# Fitting an antibody to a mixed surface on an HTH crp-type protein

The site on this bacterial HTH crp-type domain-containing protein posed a chemical problem: acidic and basic side chains lay beside exposed tryptophan and leucine. An antibody Fv had to cover the greasy parts while leaving the charges with polar partners. All structures and outcomes here were model predictions, and experiments might show different effects on binding.

Target: MIGNLALLDVYARVARIIRDLAQKQGEPVDGGLLIKERPTQQEIAGLIGTSRETVSRALNDFTRRGLLEMQGKKILVRWGFLQKVEDAA

Starting Fv: VH: QVQLQESGPGLVKPSETLSLTCTVSGGSVSTRSWSWIRQPPGKGLEWIGYINEHLLTSYNPSLKSRVTISVDTAKNQFSLNLNSVTAADTAVYYCARNSGYDPKTGVNLNDLDVWGQGTPVTVSS VL: DIVMTQSPLSLPVTPGEPASMSCRSSQSLLYKKGYNFLDWYLQKPGQSPQLLIYLASNRASGVSDRFSGSGSGTNFTLKISRVEAEDVGVYYCMQTFFSHYTFGPGTKVDIK

In silico complex, binder last:
């Protein structure tokens, strides 16, 4: 069954925002790039034209799959995340 | 040369908390990522989690609700707490250092390049 | 979730002969064009594991050149060019490309 293409596009937009932040301000650490202070989920939602709840679900999905590690305002963007975003481009 | 030594009780009662400490010598606990790994008797290796130099933690999902890894910079140690243990938590517990930046490849790595000797823990009444 | 598999699970060897074992990952571990985040560890009897190979093909410091790693993406191989008695133990692969580092089940190498 083909999933909801609009939702997949939103997840891809969230991923690209995270990739761009990591490349712009990320500090190299073991396993990836560390974003020390992310935008709020509401701010991300505004940038890509979706709900905060959809951004939250996307970020939680990426974390569950081992692509991000989040704690407070920090996000560790794993090498696997960066590769998957590059592959989708 | 960095050396790691696990310490803690070898026997823990069911439902209690397992607390282990890894003492780092020859290096600073503050500058690297550190992992805990366990091995049940006769079985393979299971990664428990790590803590990085920014105090961000990542845990094995099967253990996440029960595990805490922390750092004590004054003592140059990092620690594992595992709550609500059962017999299934009986294992040898290892601490290990994540390797960090590799100038040969130009990549920050998470290989486990230094290991402690391991400490056996039995969960039994 | 990442599933790591190894074959064979038991590998009897004869000293002086070559040996080979494999590791598979349920997802690609390849970053860019050349970085495969796959390690090999050896655990000799009664000892802690030790890193042998990192990034699929790089020998760790002090590791004999009899050991070589190869492969990319989802399929990886560890070879020993001439087995020695001290090579006995369990060989584990591990991925570090994603969070929740995952070991394979191990290949136990024993002398015939």
């Amino acid at each position: 069954m083909i999933g909801n293409l609009a939702l997949l596009d939103v997840y891809a937009r969230v991923a690209r925002i995270i990739r761009d932040l990591a490349q712009k301000q990320g500090e190299p650490v073991d396993g990836g790039l560390l974003i020390k202070e992310r935008p709020t989920q509401q701010e991300i939602a505004g940038l890509i034209g979706t709900s905060r709840e959809t951004v939250s679900r996307a970020l939680n999905d990426f974390t569950r799959r081992g692509l991000l590690e989040m704690q407070g305002k920090k996000i560790l963007v794993r090498w696997g995340f960066l590769q998957k975003v590059e592959d989708a481009a | 040369q960095v050396q790691l030594q696990e310490s803690g009780p070898g026997l823990v009662k069911p439902s209690e908390t397992l607390s282990l400490t890894c003492t780092v010598s020859g290096g600073s606990v503050s500058t690297r990522s550190w992992s805990w790994i366990r091995q049940p008797p006769g079985k393979g290796l299971e990664w428990i989690g790590y803590i990085n130099e920014h105090l961000l933690t990542s845990y094995n999902p099967s253990l996440k609700s029960r595990v805490t890894i922390s750092v004590d910079t004054a003592k140059n140690q990092f620690s594992l707490n595992l709550n609500s243990v059962t017999a299934a938590d009986t294992a040898v517990y290892y601490c290990a250092r994540n390797s960090g930046y590799d100038p040969k490849t130009g990549v920050n790595l998470n290989d486990l390049d230094v290991w402690g000797q391991g400490t056996p823990v039995t969960v039994s009444s | 979730d990442i599933v790591m598999t190894q074959s064979p699970l038991s590998l009897p060897v004869t000293p002086g002969e070559p040996a080979s074992m494999s590791c598979r990952s349920s997802q690609s571990l390849l970053y860019k064009k050349g970085y495969n985040f796959l390690d090999w560890y050896l655990q000799k009897p009664g000892q802690s594991p030790q890193l042998l190979i990192y990034l699929a093909s790089n020998r760790a410091s002090g590791v004999s050149d009899r050991f070589s790693g190869s492969g990319s993406g989802t399929n990886f191989t560890l070879k020993i060019s001439r087995v020695e008695a001290e090579d006995v133990g369990v060989y584990y692969c591990m991925q570090t490309f994603f969070s929740h580092y995952t070991f394979g089940p191990g290949t136990k190498v024993d002398i015939k």

Numbering ran sequentially along each chain, not by an antibody scheme. Each candidate was built from the current lead, initially the starting Fv, and compared with it.

## 1. Heavy-chain S33G + N110Y

S33 in CDR-H1 hydrogen-bonded to target D30, and N110 in CDR-H3 rested against the same aspartate. Predicted binding was reduced. The candidate could not be placed reliably; losing a hydroxyl or crowding D30 with a ring might have been responsible.

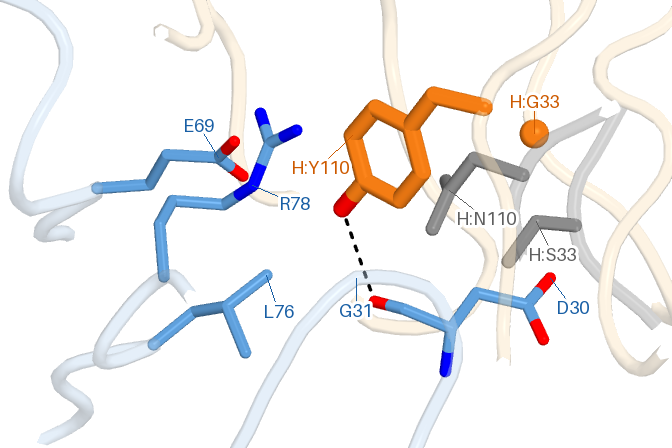
Heavy-chain S33G + N110Y near target D30, G31 and R78, with old side chains gray, new ones orange and target residues blue. These views use one predicted model apiece and draw its polar contacts as dashes; only those that persist from model to model count as bonds in the text.

## 2. Light-chain L30P + Y31R

In CDR-L1, L30 grazed target Q83, while Y31 lay against W79 and Q83. The pair was predicted to bind far worse, with no dependable binding geometry. Proline may have distorted the loop, and arginine probably replaced the aromatic contact poorly.

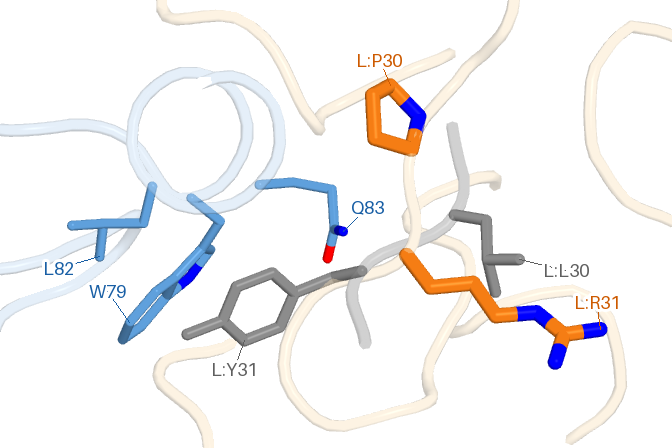
Light-chain L30P + Y31R overlaid on the lead's pose, near target W79, L82 and Q83.

## 3. Heavy-chain Y50L + light-chain Y31I

Y50 in CDR-H2 hydrogen-bonded to target E69 and R78, and Y31 covered W79 and Q83. This candidate underperformed in silico, and its placement was uncertain. Leucine lacked a hydroxyl for the charged pair and isoleucine lacked a flat ring, so either loss could have mattered.

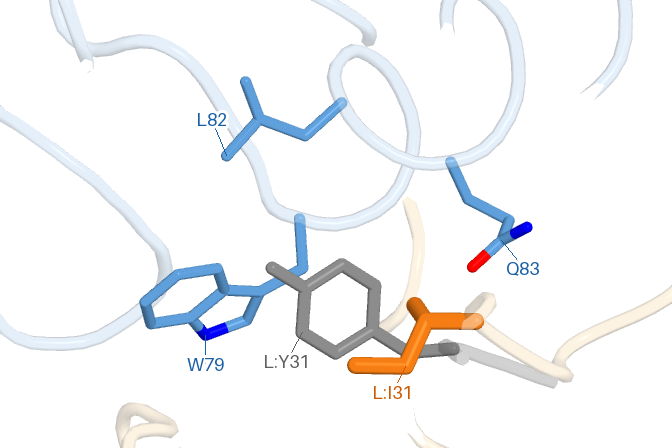
Light-chain Y31I overlaid on the lead's pose, beside target W79, L82 and Q83.

## 4. Heavy-chain L56H + light-chain F97L

L56 in CDR-H2 touched target E69, and F97 in CDR-L3 spanned W79, G80 and Q83. The result was a poorer predicted binder. Without a trustworthy structure, the cause could not be assigned to either change.

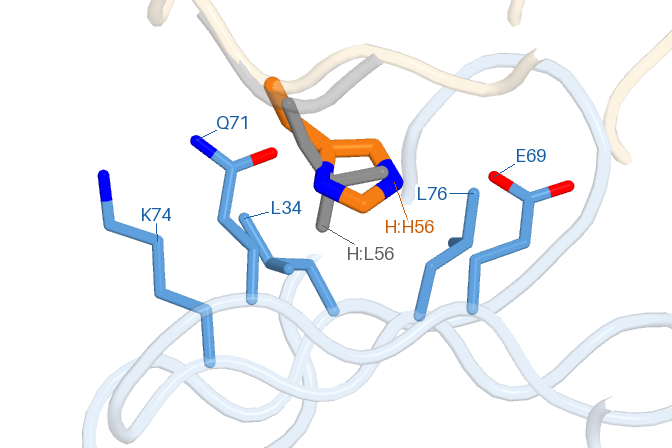
Heavy-chain L56H overlaid on the lead's pose, near target L34, E69 and Q71.

## 5. Heavy-chain N110Y + light-chain S99N

N110 bordered target D30. S99 in CDR-L3 nestled against G66, E69 and R78, hydrogen-bonding to E69 and, backbone to backbone, to G66. Predicted binding was greatly reduced, and no clear arrangement emerged. Serine's niche may have been too tight for asparagine, although N110Y had also appeared in an earlier setback.

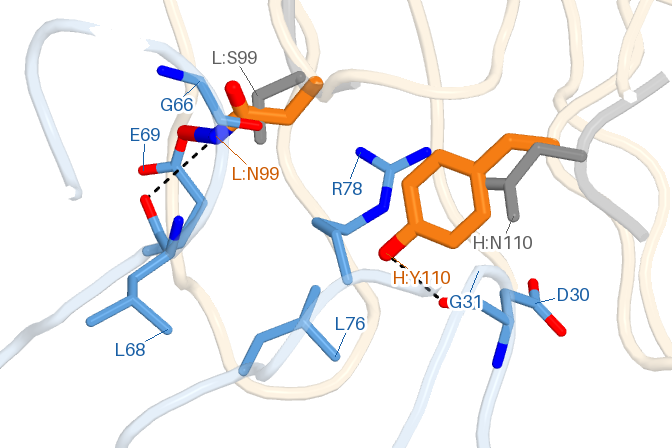
Heavy-chain N110Y + light-chain S99N near target D30, G66, E69 and R78.

## 6. Heavy-chain T105V + light-chain S99T

T105 in CDR-H3 had no lasting target contact, whereas S99 bonded to target G66 and E69. The candidate underperformed badly in silico, with an unresolved binding mode. S99T was the likelier cause, suggesting little room for even an extra methyl group, though T105V could have altered its own loop.

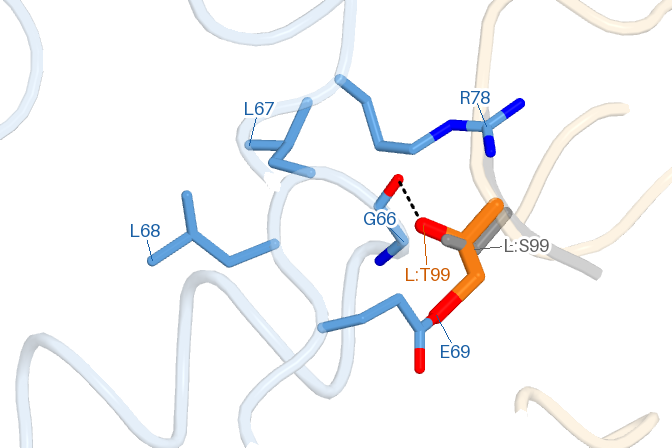
Light-chain S99T among target G66, E69 and R78.

## 7. Light-chain F97W + S99D

F97 lay along target W79, G80 and Q83, and S99 sat by G66, E69 and R78. This was a much poorer predicted binder that could not be positioned with confidence. Aspartate may have repelled E69, and tryptophan may have been too bulky.

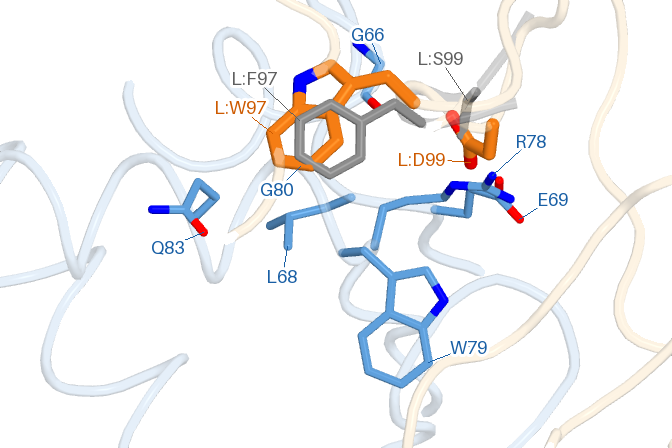
Light-chain F97W + S99D overlaid on the lead's pose, near target G66, E69, R78 and W79.

## 8. Heavy-chain L109R + light-chain L30Y

L109 in CDR-H3 only brushed target D30, as L30 did Q83. Predicted binding was essentially unchanged, and the starting Fv remained the lead. Both new residues stayed marginal, which probably explained the tolerance. Elsewhere, heavy-chain L56 reached target Q71 and N110 bonded to the G31 backbone, while S58 left E69.

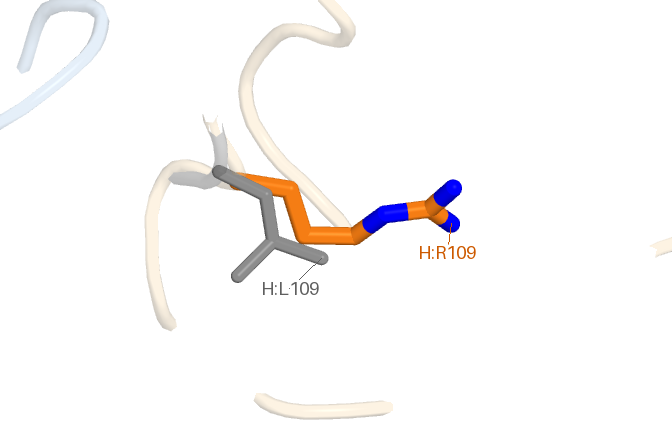
Heavy-chain L109R, with no target residue close enough to be drawn.

## 9. Heavy-chain N108Y + light-chain F97M

N108 in CDR-H3 touched target V29, and F97 covered W79, G80 and Q83. The candidate was predicted to bind far better and became the current lead.

Y108 now lay across both P28 and V29, nonpolar residues well suited to an aromatic ring. M97 kept the phenylalanine's contacts and added a backbone-to-backbone hydrogen bond with G80, perhaps because its flexible side chain let the loop settle closer. Neither change was tested alone, so the credit belonged to the pair.

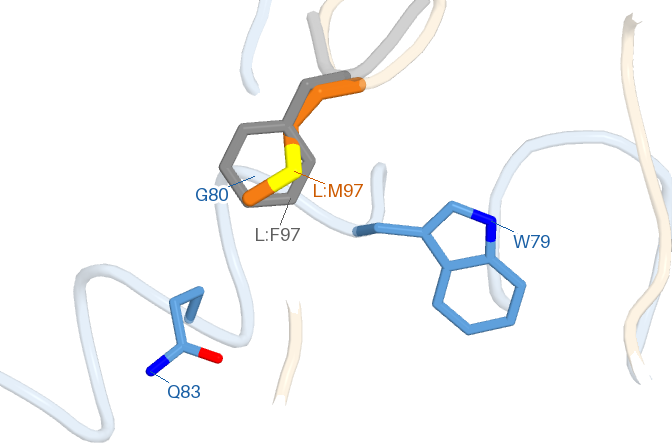
Light-chain F97M against target W79, G80 and Q83.

## 10. Heavy-chain Y50K + L55H

Y50 bridged target E69 and R78 through hydrogen bonds, and L55 in CDR-H2 skimmed Q71. Predicted binding was reduced.

K50 formed a salt bridge with E69 but brought positive charge close to R78, while H55 stayed peripheral. Among other shifts, light-chain Y101 stopped lying against R78, and heavy-chain H54 lost its bond to target E27. A neutral hydroxyl, able to donate and accept hydrogen bonds, probably served the opposite charges better than lysine did.

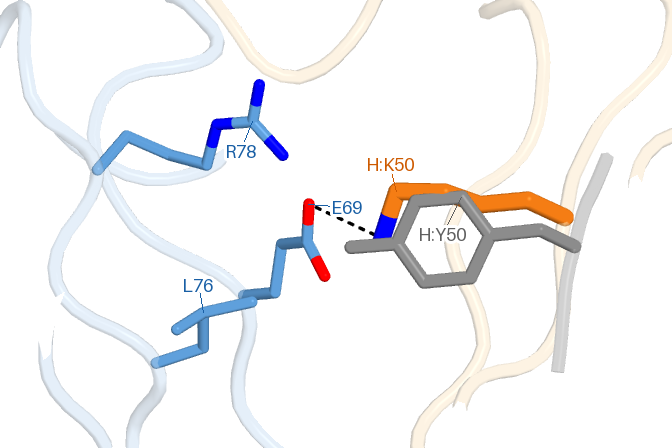
Heavy-chain Y50K beside target E69, L76 and R78.

## 11. Heavy-chain S58R + light-chain Y31G

S58 in CDR-H2 abutted target E69, and Y31 rested on W79. The pair underperformed severely in silico and gave no reliable complex. Glycine removed the ring facing W79, and arginine may have been too large to pair comfortably with E69.

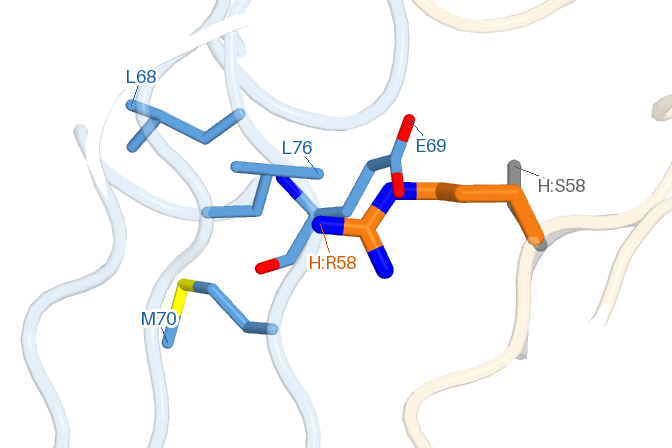
Heavy-chain S58R overlaid on the lead's pose, near target L68, E69 and M70.

## 12. Heavy-chain T57I + light-chain K32G

T57 in CDR-H2 hydrogen-bonded to target Q71 through side chain and backbone, while the backbone of K32 in CDR-L1 bonded to Q83. Predicted binding was improved, and both changes were carried forward.

G32 kept the backbone bond, which needed no side chain, and light-chain Y31 gained contact with target L82, possibly through a more flexible loop. Yet I57 scarcely reached Q71, and heavy-chain H54 lost its bond to E27, so the contacts did not fully explain the gain.

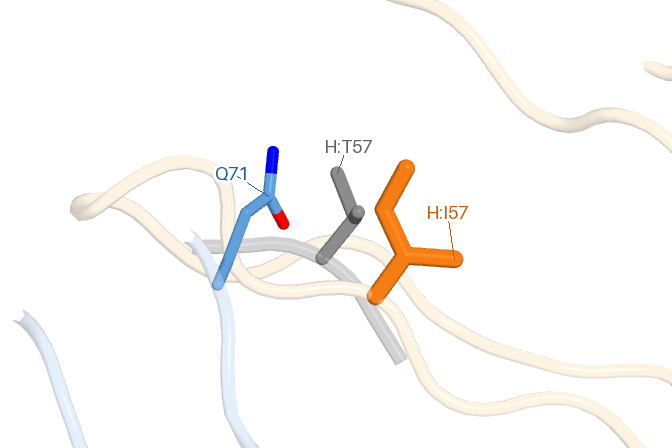
Heavy-chain T57I next to target Q71.

## 13. Light-chain Y31S + Y101D

Y31 lay against target W79 and L82, while Y101 in CDR-L3 leaned on R78 and hydrogen-bonded to it. The candidate was predicted to bind much worse, and its orientation was unclear. Aspartate offered R78 an opposite charge but may have been too short, and serine probably left the hydrophobic patch uncovered.

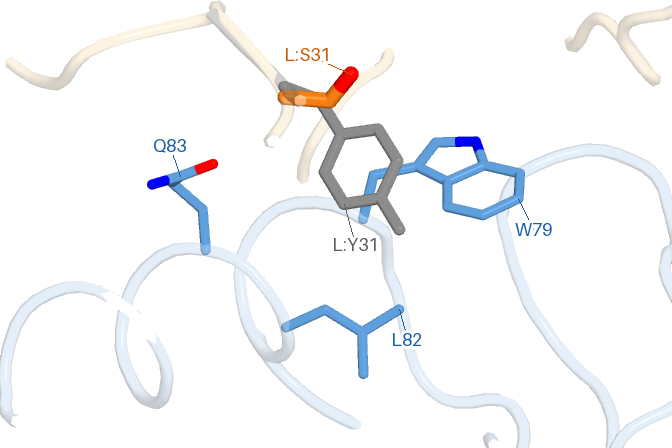
Light-chain Y31S near target W79, L82 and Q83.

## 14. Heavy-chain L56D + light-chain F37Y

L56 now touched target M70 and Q71, and F37 in CDR-L1 met W79. Predicted binding was sharply reduced, with no convincing fit. Aspartate may have been repelled by nearby E69, or tyrosine's hydroxyl may have crowded W79.

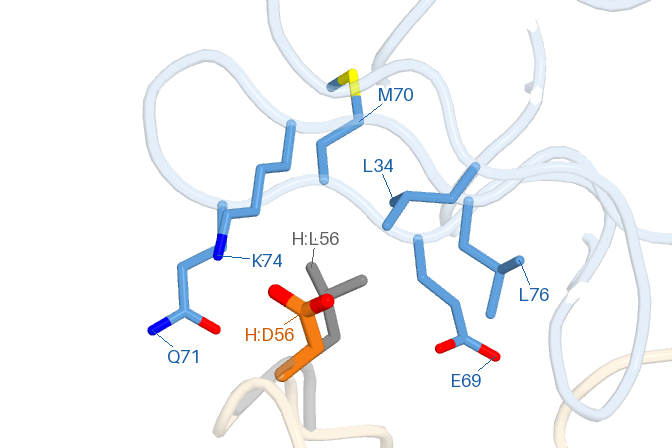
Heavy-chain L56D overlaid on the lead's pose, near target E69, M70 and Q71.

## 15. Heavy-chain L56I + D111S

L56 contacted target M70 and Q71, while D111 in CDR-H3 had no persistent target contact. This candidate outperformed the current lead in silico and replaced it.

I56 lay against E69, and S111 stayed off the target. Heavy-chain Y108 extended to D30 and N110 gained a hydrogen bond to R78, although light-chain Y31 left L82. Removing the charge at 111 may have resettled CDR-H3, but its effect could not be separated from that of L56I.

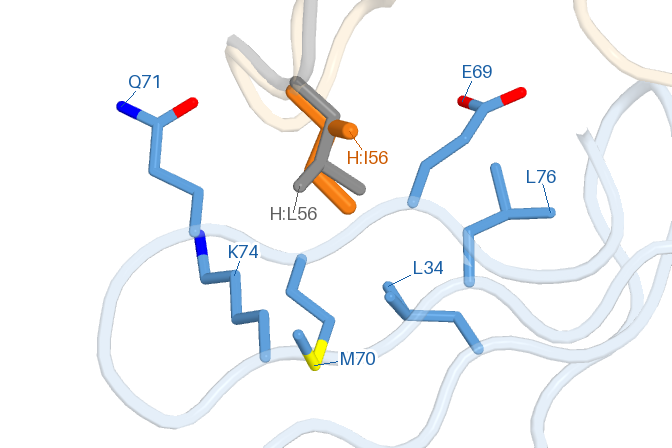
Heavy-chain L56I near target L34, E69, M70 and Q71.

## What the predictions favored

The best design carried heavy-chain L56I + T57I + N108Y + D111S and light-chain K32G + F97M. It was predicted to bind far better than the starting Fv, with a confidently modelled interface.

Final Fv: VH: QVQLQESGPGLVKPSETLSLTCTVSGGSVSTRSWSWIRQPPGKGLEWIGYINEHLIISYNPSLKSRVTISVDTAKNQFSLNLNSVTAADTAVYYCARNSGYDPKTGVYLNSLDVWGQGTPVTVSS VL: DIVMTQSPLSLPVTPGEPASMSCRSSQSLLYGKGYNFLDWYLQKPGQSPQLLIYLASNRASGVSDRFSGSGSGTNFTLKISRVEAEDVGVYYCMQTMFSHYTFGPGTKVDIK

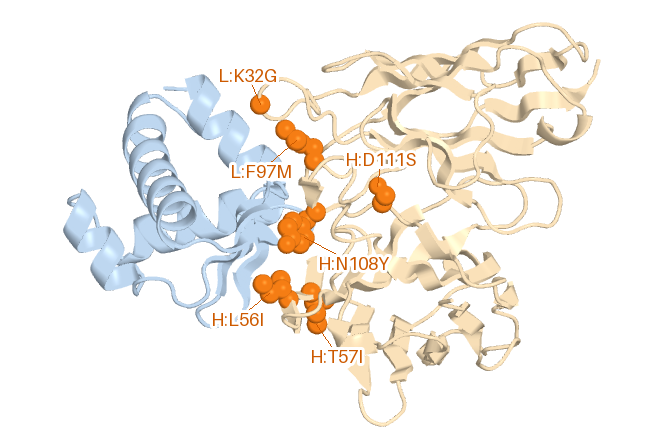
The whole final complex, with the target pale blue, the Fv pale orange and side chains differing from the start as orange spheres.

Because changes always came in pairs, preferences at single positions remained inferences. Around target E69 and R78, the predictions favored neutral polar partners: heavy-chain Y50 and N110, light-chain Y101, and a small serine at light-chain 99 against the G66 backbone.

The helix bearing target W79 favored hydrophobic cover from light-chain Y31, F37, M97 and F98, with a backbone bond from G32 to Q83. Target P28 and V29 suited an aromatic ring at heavy-chain 108, and heavy-chain 56 fared best with a branched nonpolar residue.

The predictions argued against enlarging light-chain S99, removing the ring of light-chain Y31, or adding charge near target E69 and R78, where attracting one residue risked repelling the other.